Editing a minibinder against a Herpetosiphon NodB homology domain

The target is a NodB homology domain-containing protein from Herpetosiphon, possibly one domain of it: MQPTQVRDKVVYLTFDDGPDPIWTPKILALLAQHHAQATFFVLGRNAQAYPEIIEQQRLAGHMLANHSWSHPDLTQLNQASVIQELNSTQALLGATSSNCFRPPYGKHNQQTTASADQLGLRMVLWDVDSADWKQPGTEEIVARIRSQVRDGAVVLLHDGGGSRQQTIEALEILLPELAAQGYRFVAACS

The starting binder has 84 residues: MSYYERQFEELYRKYKGGLSDLSPEEQEVAYKHARADFMNEVQFAAAKLAGMSERERLAFLDRMMKRIVADVRRSVLRMREGWR

Co-folded model of the target and the binder:
Amino acid sequence: MQPTQVRDKVVYLTFDDGPDPIWTPKILALLAQHHAQATFFVLGRNAQAYPEIIEQQRLAGHMLANHSWSHPDLTQLNQASVIQELNSTQALLGATSSNCFRPPYGKHNQQTTASADQLGLRMVLWDVDSADWKQPGTEEIVARIRSQVRDGAVVLLHDGGGSRQQTIEALEILLPELAAQGYRFVAACS
Amino acid sequence: MSYYERQFEELYRKYKGGLSDLSPEEQEVAYKHARADFMNEVQFAAAKLAGMSERERLAFLDRMMKRIVADVRRSVLRMREGWR
């Protein structure tokens, strides 16, 4: 049975570790070309360093969410330090940002969760790990997403924290492919 | 330029020698991150800093900058690997 073009499927593209002055603008241009909106889990230190990119993300209709200030393993910090990492970023992002957060490395424990709850933040992980941060080759990133994506999937990608050339190349392939399959690219956490 | 912005520039100049082996582009990232981290930390330490003598405050800021430069160096080097 051949799949048909189906409207009303959604996929949530999410990007960790930005904004990055090289990679984030290239990803934004690509998303705009395909009328796609995404969610960016940003680092507070980067948001403060590149406020113009934050504004570009907002104007394009993307969602901004919390990825801590400096990307520590939150499970290695005491409660006051976890709260400082999350709260300083949330305060910088302001009321128009999401109340979602994603812990660095996906690492969390009971104290991390309790600290986030105290700040009114909801933890968001992912359904599909692209593994793009490993730089496994463009074709491997494409294959991992293609084989696992489904209606409502949250896809983990990165727009900062290293070279993201392969991420861009994979999206150049996948955005038109998934659109032809009837997916819309909408922001999570909105 | 505010007092803490001036202290940042003075202290960063003192410790940035530890970043001299990075590329110019990496040094620009390190500067922006260090500035962001320093200003964020002084904001959250504002009450504590206000209660210190000038000598104590300068010593506190000096230790803070030393740590921040080491932290941003590690962050930039990690970015070379593309590791998360």

Helix 2 of the binder lies against target R45, N46, Q48, Y50, W69 and Q84, while helix 3 and the C-terminal tail reach target R45, Y105, W133 and G161. All structures and outcomes here are computed, and none is measured in an experiment. Edits always refer to binder residues, and each design is made from the parent, the best design so far.

Problem: What does R84Q, at the tip of the tail, do to the starting binder?

Solution: It is predicted to be neutral. The arginine packs against target W133. The glutamine keeps that contact, adds target Y105 and makes a backbone hydrogen bond to target H71, but binder A36 loses its backbone hydrogen bond to target Q48. Gain and loss may cancel, and the parent stays.

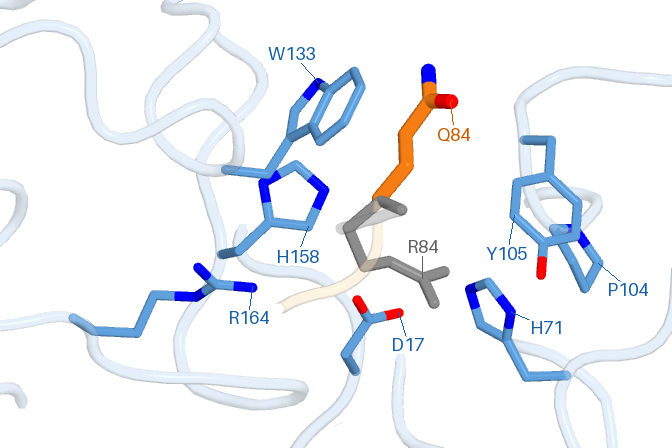
R84Q near target H71, Y105 and W133, with the old side chain gray, the new one orange and target residues blue. In every panel, a dashed line is a polar contact in that particular model; only those that persist from model to model count as bonds in the text.

Problem: How does N40M/G82H/R84Q, spanning helix 2 and the tail, compare with the parent?

Solution: It is a far poorer predicted binder, with no reliable placement on the target. In the parent, binder N40 rests on target W69, and binder G82 skims target W133, G161 and G162. Since R84Q alone is tolerated, suspicion falls on the other two edits, which are not separated here.

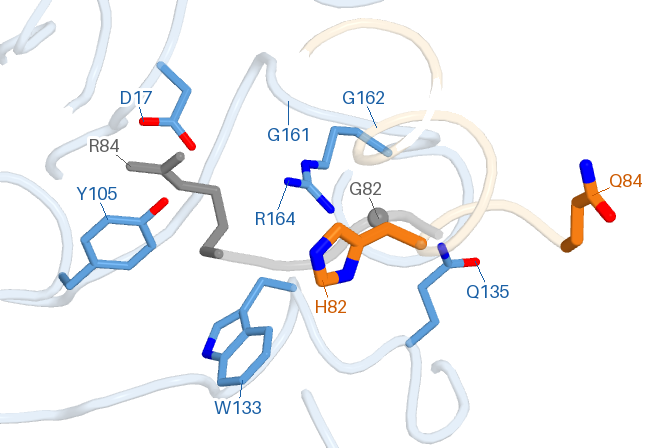
R84Q and G82H, laid onto the parent's pose, near target Y105, W133 and G161.

Problem: What happens with V29R/F44V/R84Q, two edits in helix 2 and one in the tail?

Solution: The set is predicted to be beneficial, and it becomes the parent. Binder V29 only grazes target Y50, whereas the longer, positive arginine forms a salt bridge with target D20. Valine at 44 packs against target Q84 as phenylalanine does, and the binder's own Q84 again meets target H71, Y105 and W133. The salt bridge is a plausible source of the gain, but this design cannot assign credit to one edit.

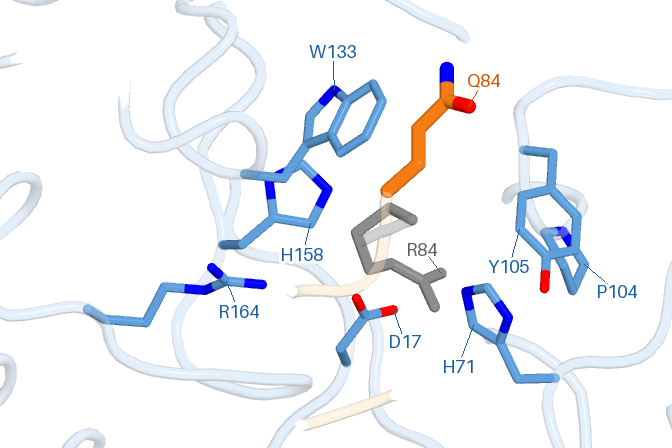
R84Q beside target H71, Y105 and W133.

Problem: What is the effect of A36F, in the middle of helix 2?

Solution: A36F is predicted to be strongly deleterious. The alanine sits against target R45 and Q48, with its backbone hydrogen-bonded to Q48. With phenylalanine the binder adopts a different pose, and the ring lands on target Y12, V124, V154 and A188. The original site probably has no room for a ring where the helix approaches so closely.

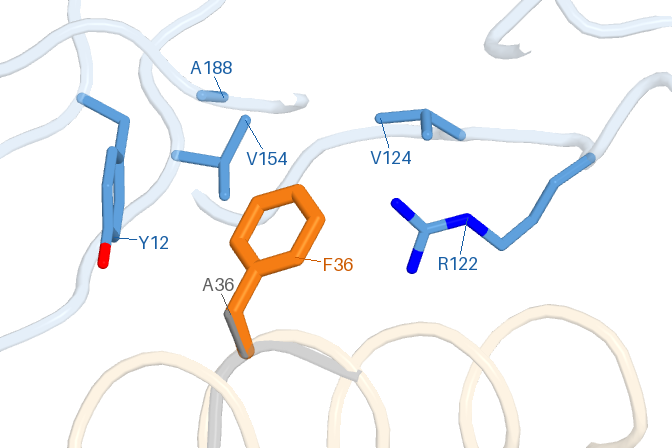
A36F, with the old binder laid onto the new pose, near target Y12, V124, V154 and A188.

Problem: How does R78I, in helix 3, fare?

Solution: The result is a poorer predicted binder. The arginine hydrogen-bonds to target Y105, while isoleucine makes no consistent contact with the target. A short, nonpolar side chain seems to lack both the reach and the hydrogen-bond donor useful here.

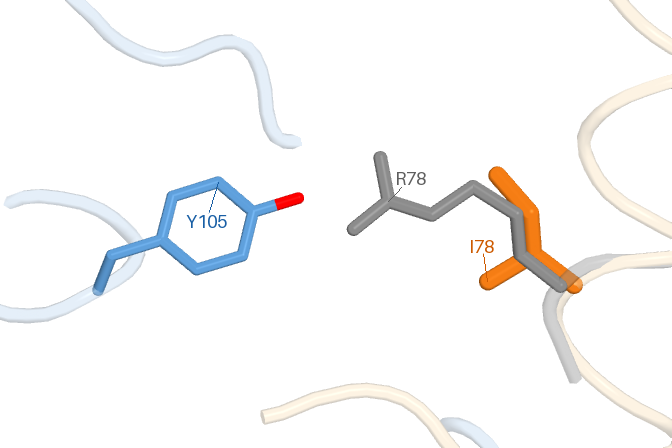
R78I beside target Y105.

Problem: What follows from S75L, a turn earlier in helix 3?

Solution: This edit is predicted to be deleterious. The serine lies at the edge of target R45, close enough to hydrogen-bond in some models. Leucine packs against that arginine, and binder H33 and D37 gain packing on target N46 and R45, respectively. These added contacts do not explain the decline, though a small polar group may suit the charged neighbor better.

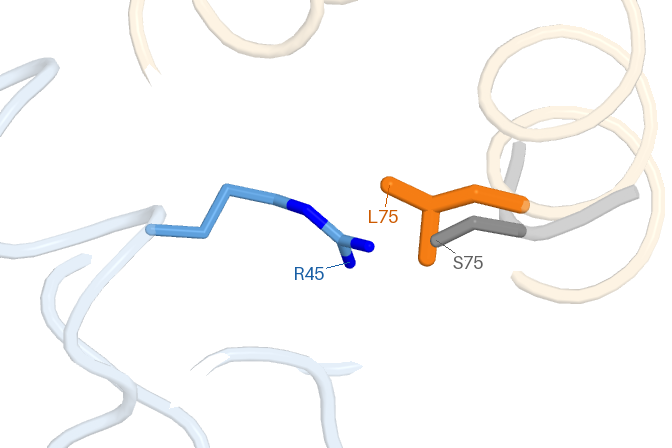
S75L beside target R45.

Problem: What does N40Y/S75Y/G82V do, with edits in helix 2, helix 3 and the tail?

Solution: Predicted binding is much poorer. Binder N40 packs on target W69 and hydrogen-bonds to target S88, but the tyrosine replacing it merely brushes target Q48. Binder Y75 gains packing on target R45 and S70 and a hydrogen bond to target N46, and binder V82 settles on target W133. Helix 2 gains some packing elsewhere, yet binder H33 and A36 both lose their hydrogen bonds. The three larger side chains together appear to shift the helix out of its seat.

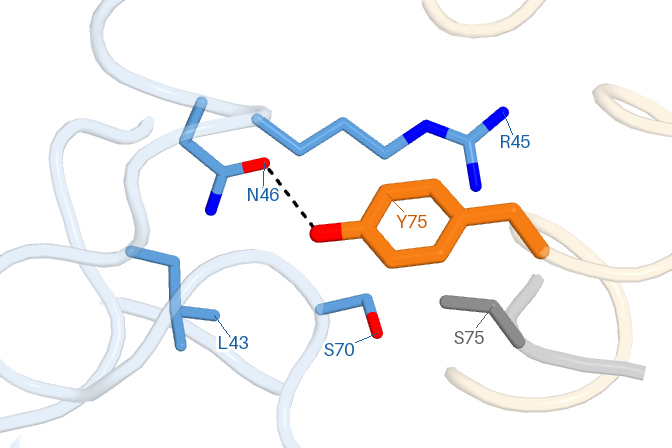
S75Y among target R45, N46 and S70.

Problem: What comes of R29D, in helix 2?

Solution: It gives a much poorer predicted binder. The salt bridge to target D20 disappears, and the aspartate hydrogen-bonds to target Y50 instead. Placing a negative charge near D20 probably adds repulsion to the loss of attraction.

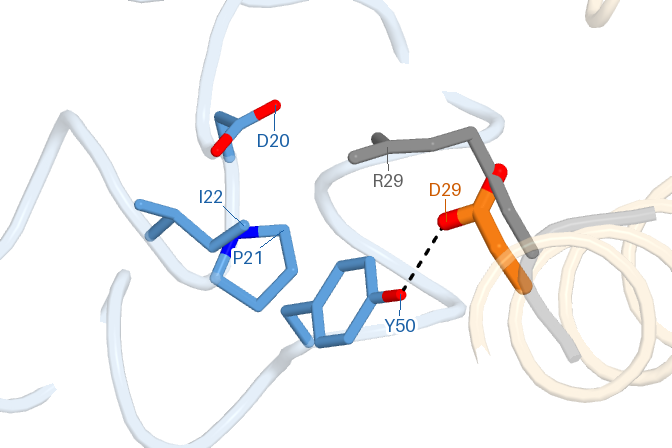
R29D near target D20 and Y50.

Problem: How does V44E/M79L/W83M, across both helices and the tail, compare?

Solution: The combination is predicted to be highly deleterious, and the model finds no convincing way to dock it. In the parent, binder V44 packs on target Q84 and binder M79 on target G161. Binder W83 lies against target H71 and G161, its backbone hydrogen-bonded to G161 and to target R164. Removing that large ring could loosen the tail, but the other edits may share the blame.

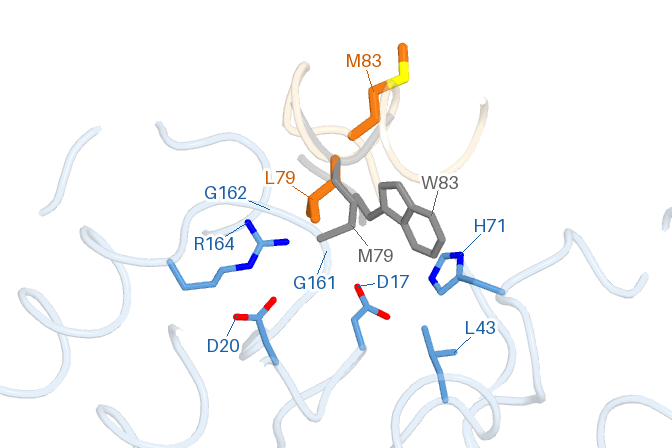
W83M and M79L, laid onto the parent's pose, near target H71, G161 and R164.

Problem: What is the effect of H33F, in helix 2?

Solution: H33F makes a better predicted binder and is carried forward in the new parent. The histidine packs on target R45 and hydrogen-bonds to target N46. Phenylalanine gives up that bond but packs against target R45, N46 and A49. A larger, nonpolar ring probably covers this helical patch well enough to outweigh the lost bond.

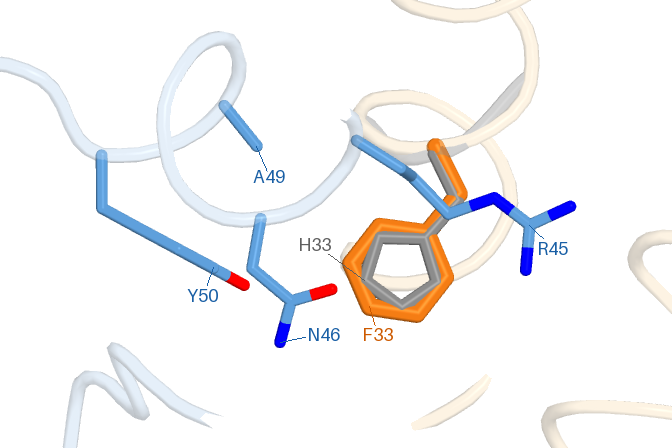
H33F against target R45, N46 and A49.

Problem: How does the tail edit G82L fare?

Solution: It is predicted to be strongly deleterious. The glycine skims target W133, G161 and G162. Leucine brings a backbone hydrogen bond to target Q135, but neighboring binder W83 loses its packing on target H71 and G161 and its backbone bond to G161. Glycine likely allows the close approach or backbone shape that seats the tryptophan, which also fits the designs with histidine or valine here.

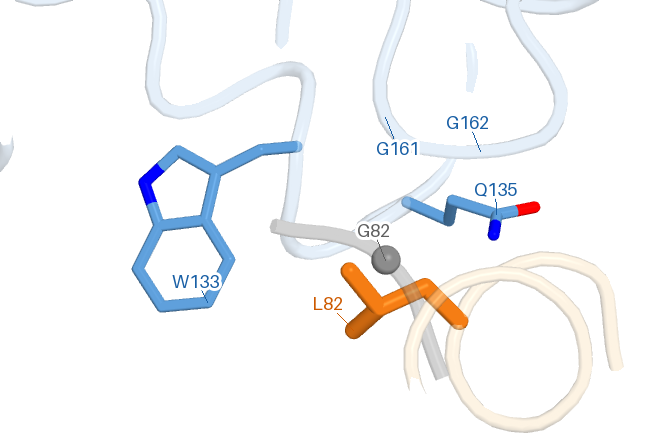
G82L near target W133, Q135, G161 and G162.

Problem: What happens with R35H/N40H/Q84L, in helix 2 and at the tail's tip?

Solution: Together the edits are predicted to be deleterious. Binder R35 has only a glancing contact with target Q48, and histidine there has no lasting one. Binder H40 retains the contacts with target W69 and S88, and binder L84 those with target H71, Y105 and W133. So little changes that the contacts offer no clear cause.

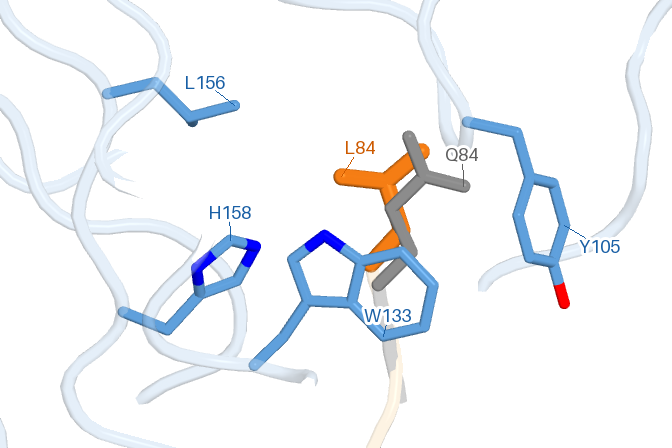
Q84L beside target Y105 and W133.

Problem: What does R29M/M79Q/Q84R do across the two helices and the tail?

Solution: The predicted effect is neutral, so the parent is kept. Binder M29 trades the salt bridge with target D20 for packing on target P21, and binder Q79 still rests on target G161. Binder R84 keeps the glutamine's contacts, adding packing on target W126 and a hydrogen bond to the backbone of target Y105. The salt bridge is thus dispensable in this combination, perhaps because the new contacts compensate.

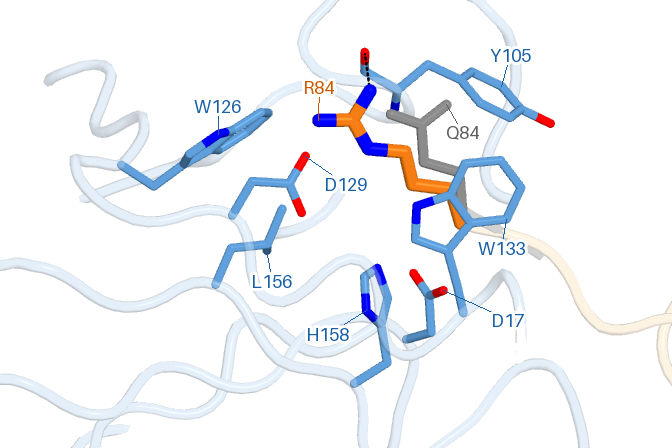
Q84R among target Y105, W126 and W133.

Problem: What follows from E25F, near the start of helix 2?

Solution: E25F is predicted to be neutral, and the parent stands. The glutamate hardly reaches target I22, while phenylalanine packs against it. The nonpolar pairing is chemically reasonable, but it may be too peripheral to matter.

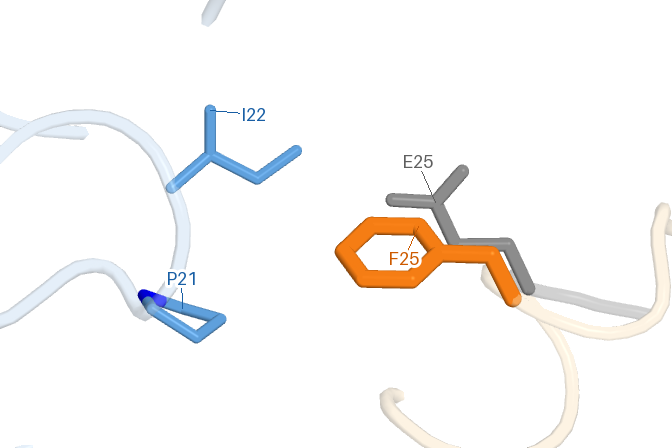
E25F near target P21 and I22.

Problem: How does R29W/S75W/M79N, in helices 2 and 3, compare with the parent?

Solution: It is a far poorer predicted binder. Binder W29 loses the salt bridge to target D20 and only skims target P21, I22 and Y50. Binder W75 replaces a hydrogen bond to target R45 with packing on target L43 and R45, while binder N79 stays on target G161. Binder F33, D37 and W83 each gain packing, which apparently cannot make up for the two lost polar interactions.

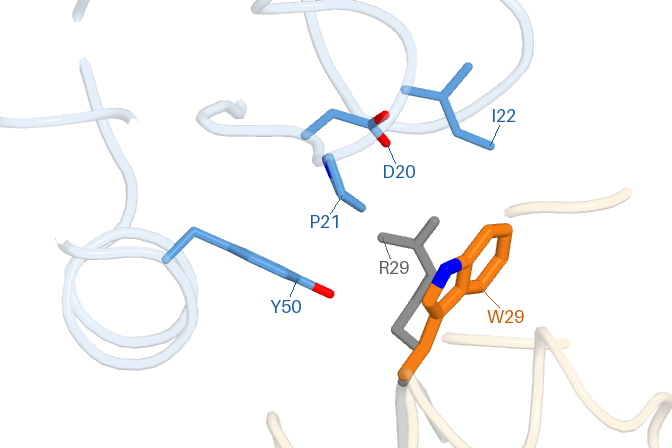
R29W near target D20, P21, I22 and Y50.

Problem: What comes of F33E/A36E/W83Y, in helix 2 and the tail?

Solution: This set is predicted to be severely deleterious, leaving no dependable pose. In the parent, binder F33 and A36 cover the target surface around R45, Q48 and A49, and binder W83 packs on target L43, H71 and G161. Burying two glutamates could be costly even beside an arginine, and the tail's ring shrinks too, so no single cause can be picked out.

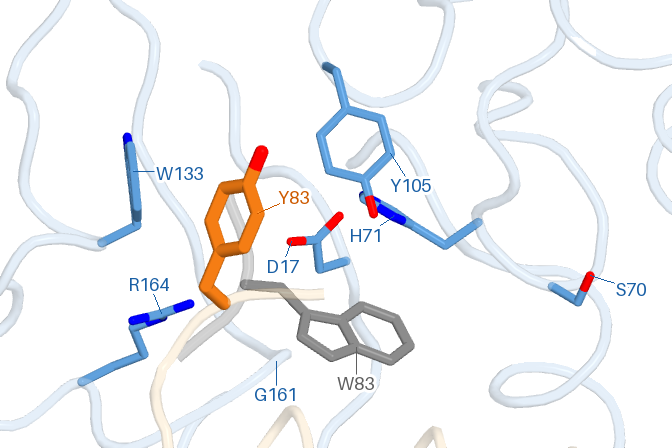
W83Y, laid onto the parent's pose, near target H71, G161 and R164.

Problem: What is the effect of N40W, in helix 2?

Solution: Predicted binding becomes much poorer. Like asparagine, tryptophan packs on target W69 and hydrogen-bonds to target S88, and it adds packing on S88. The only lost contact is between binder F33 and target A49. The bulky ring may nudge the helix, but the contacts do not account for so large a drop.

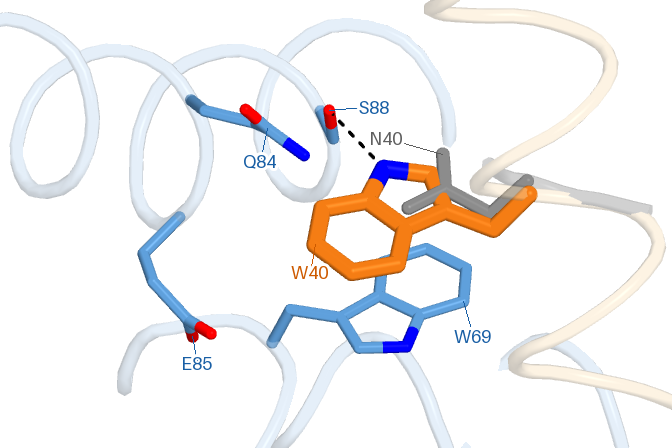
N40W beside target W69 and S88.

Problem: How does R29W/M39T/M79N, in helices 2 and 3, fare?

Solution: The design is a poorer predicted binder. Binder W29 again forfeits the salt bridge, with only faint contacts to target D20, P21 and Y50. Position 39 hardly meets target Q48 with either side chain, and binder N79 keeps target G161 while adding a hydrogen bond to the backbone of target G162. Losing the salt bridge without firm replacement packing is a plausible cause, though it is not isolated.

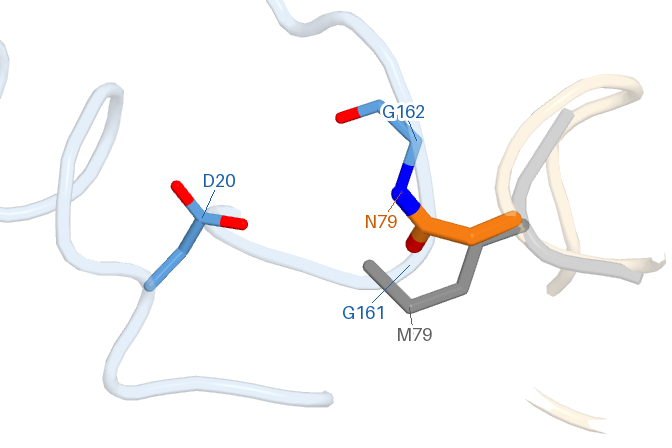
M79N near target G161 and G162.

The best design overall carries V29R/H33F/F44V/R84Q. It has a confidently modelled interface and is a far better predicted binder than the start: MSYYERQFEELYRKYKGGLSDLSPEEQERAYKFARADFMNEVQVAAAKLAGMSERERLAFLDRMMKRIVADVRRSVLRMREGWQ

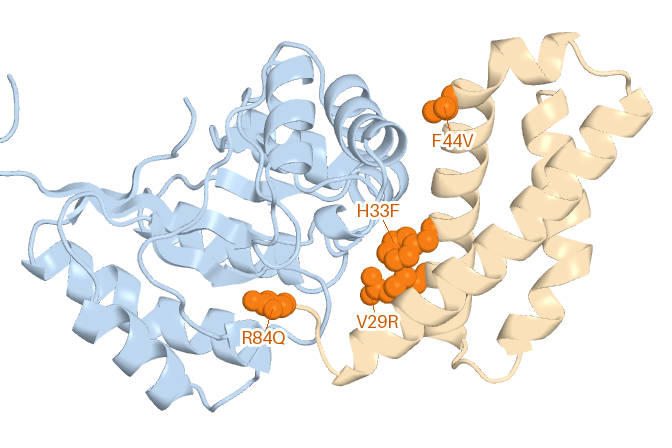
The final complex, with the target pale blue, the binder pale orange and side chains that differ from the start as orange spheres.

Along binder helix 2, the predictions favor arginine at 29 facing target D20, phenylalanine at 33 over target R45, N46 and A49, a small alanine at 36, and asparagine at 40 beside target W69 and S88. Binder K32 on target Y50 and binder D37, salt-bridged to target R45, support this face but are never varied. Valine suffices at 44.

In helix 3 and the tail, they favor a small polar serine at 75, a long hydrogen-bond donor such as arginine at 78, and glycine at 82. Tryptophan at 83 appears to anchor the tail on target H71 and G161, though it is only replaced alongside other edits. Position 84 accepts glutamine or arginine, and methionine at 79 gives way to glutamine in one neutral combination. The predictions weigh against a negative charge at 29 and added bulk at 36, 40, 75 or 82, even when the larger side chain makes new contacts.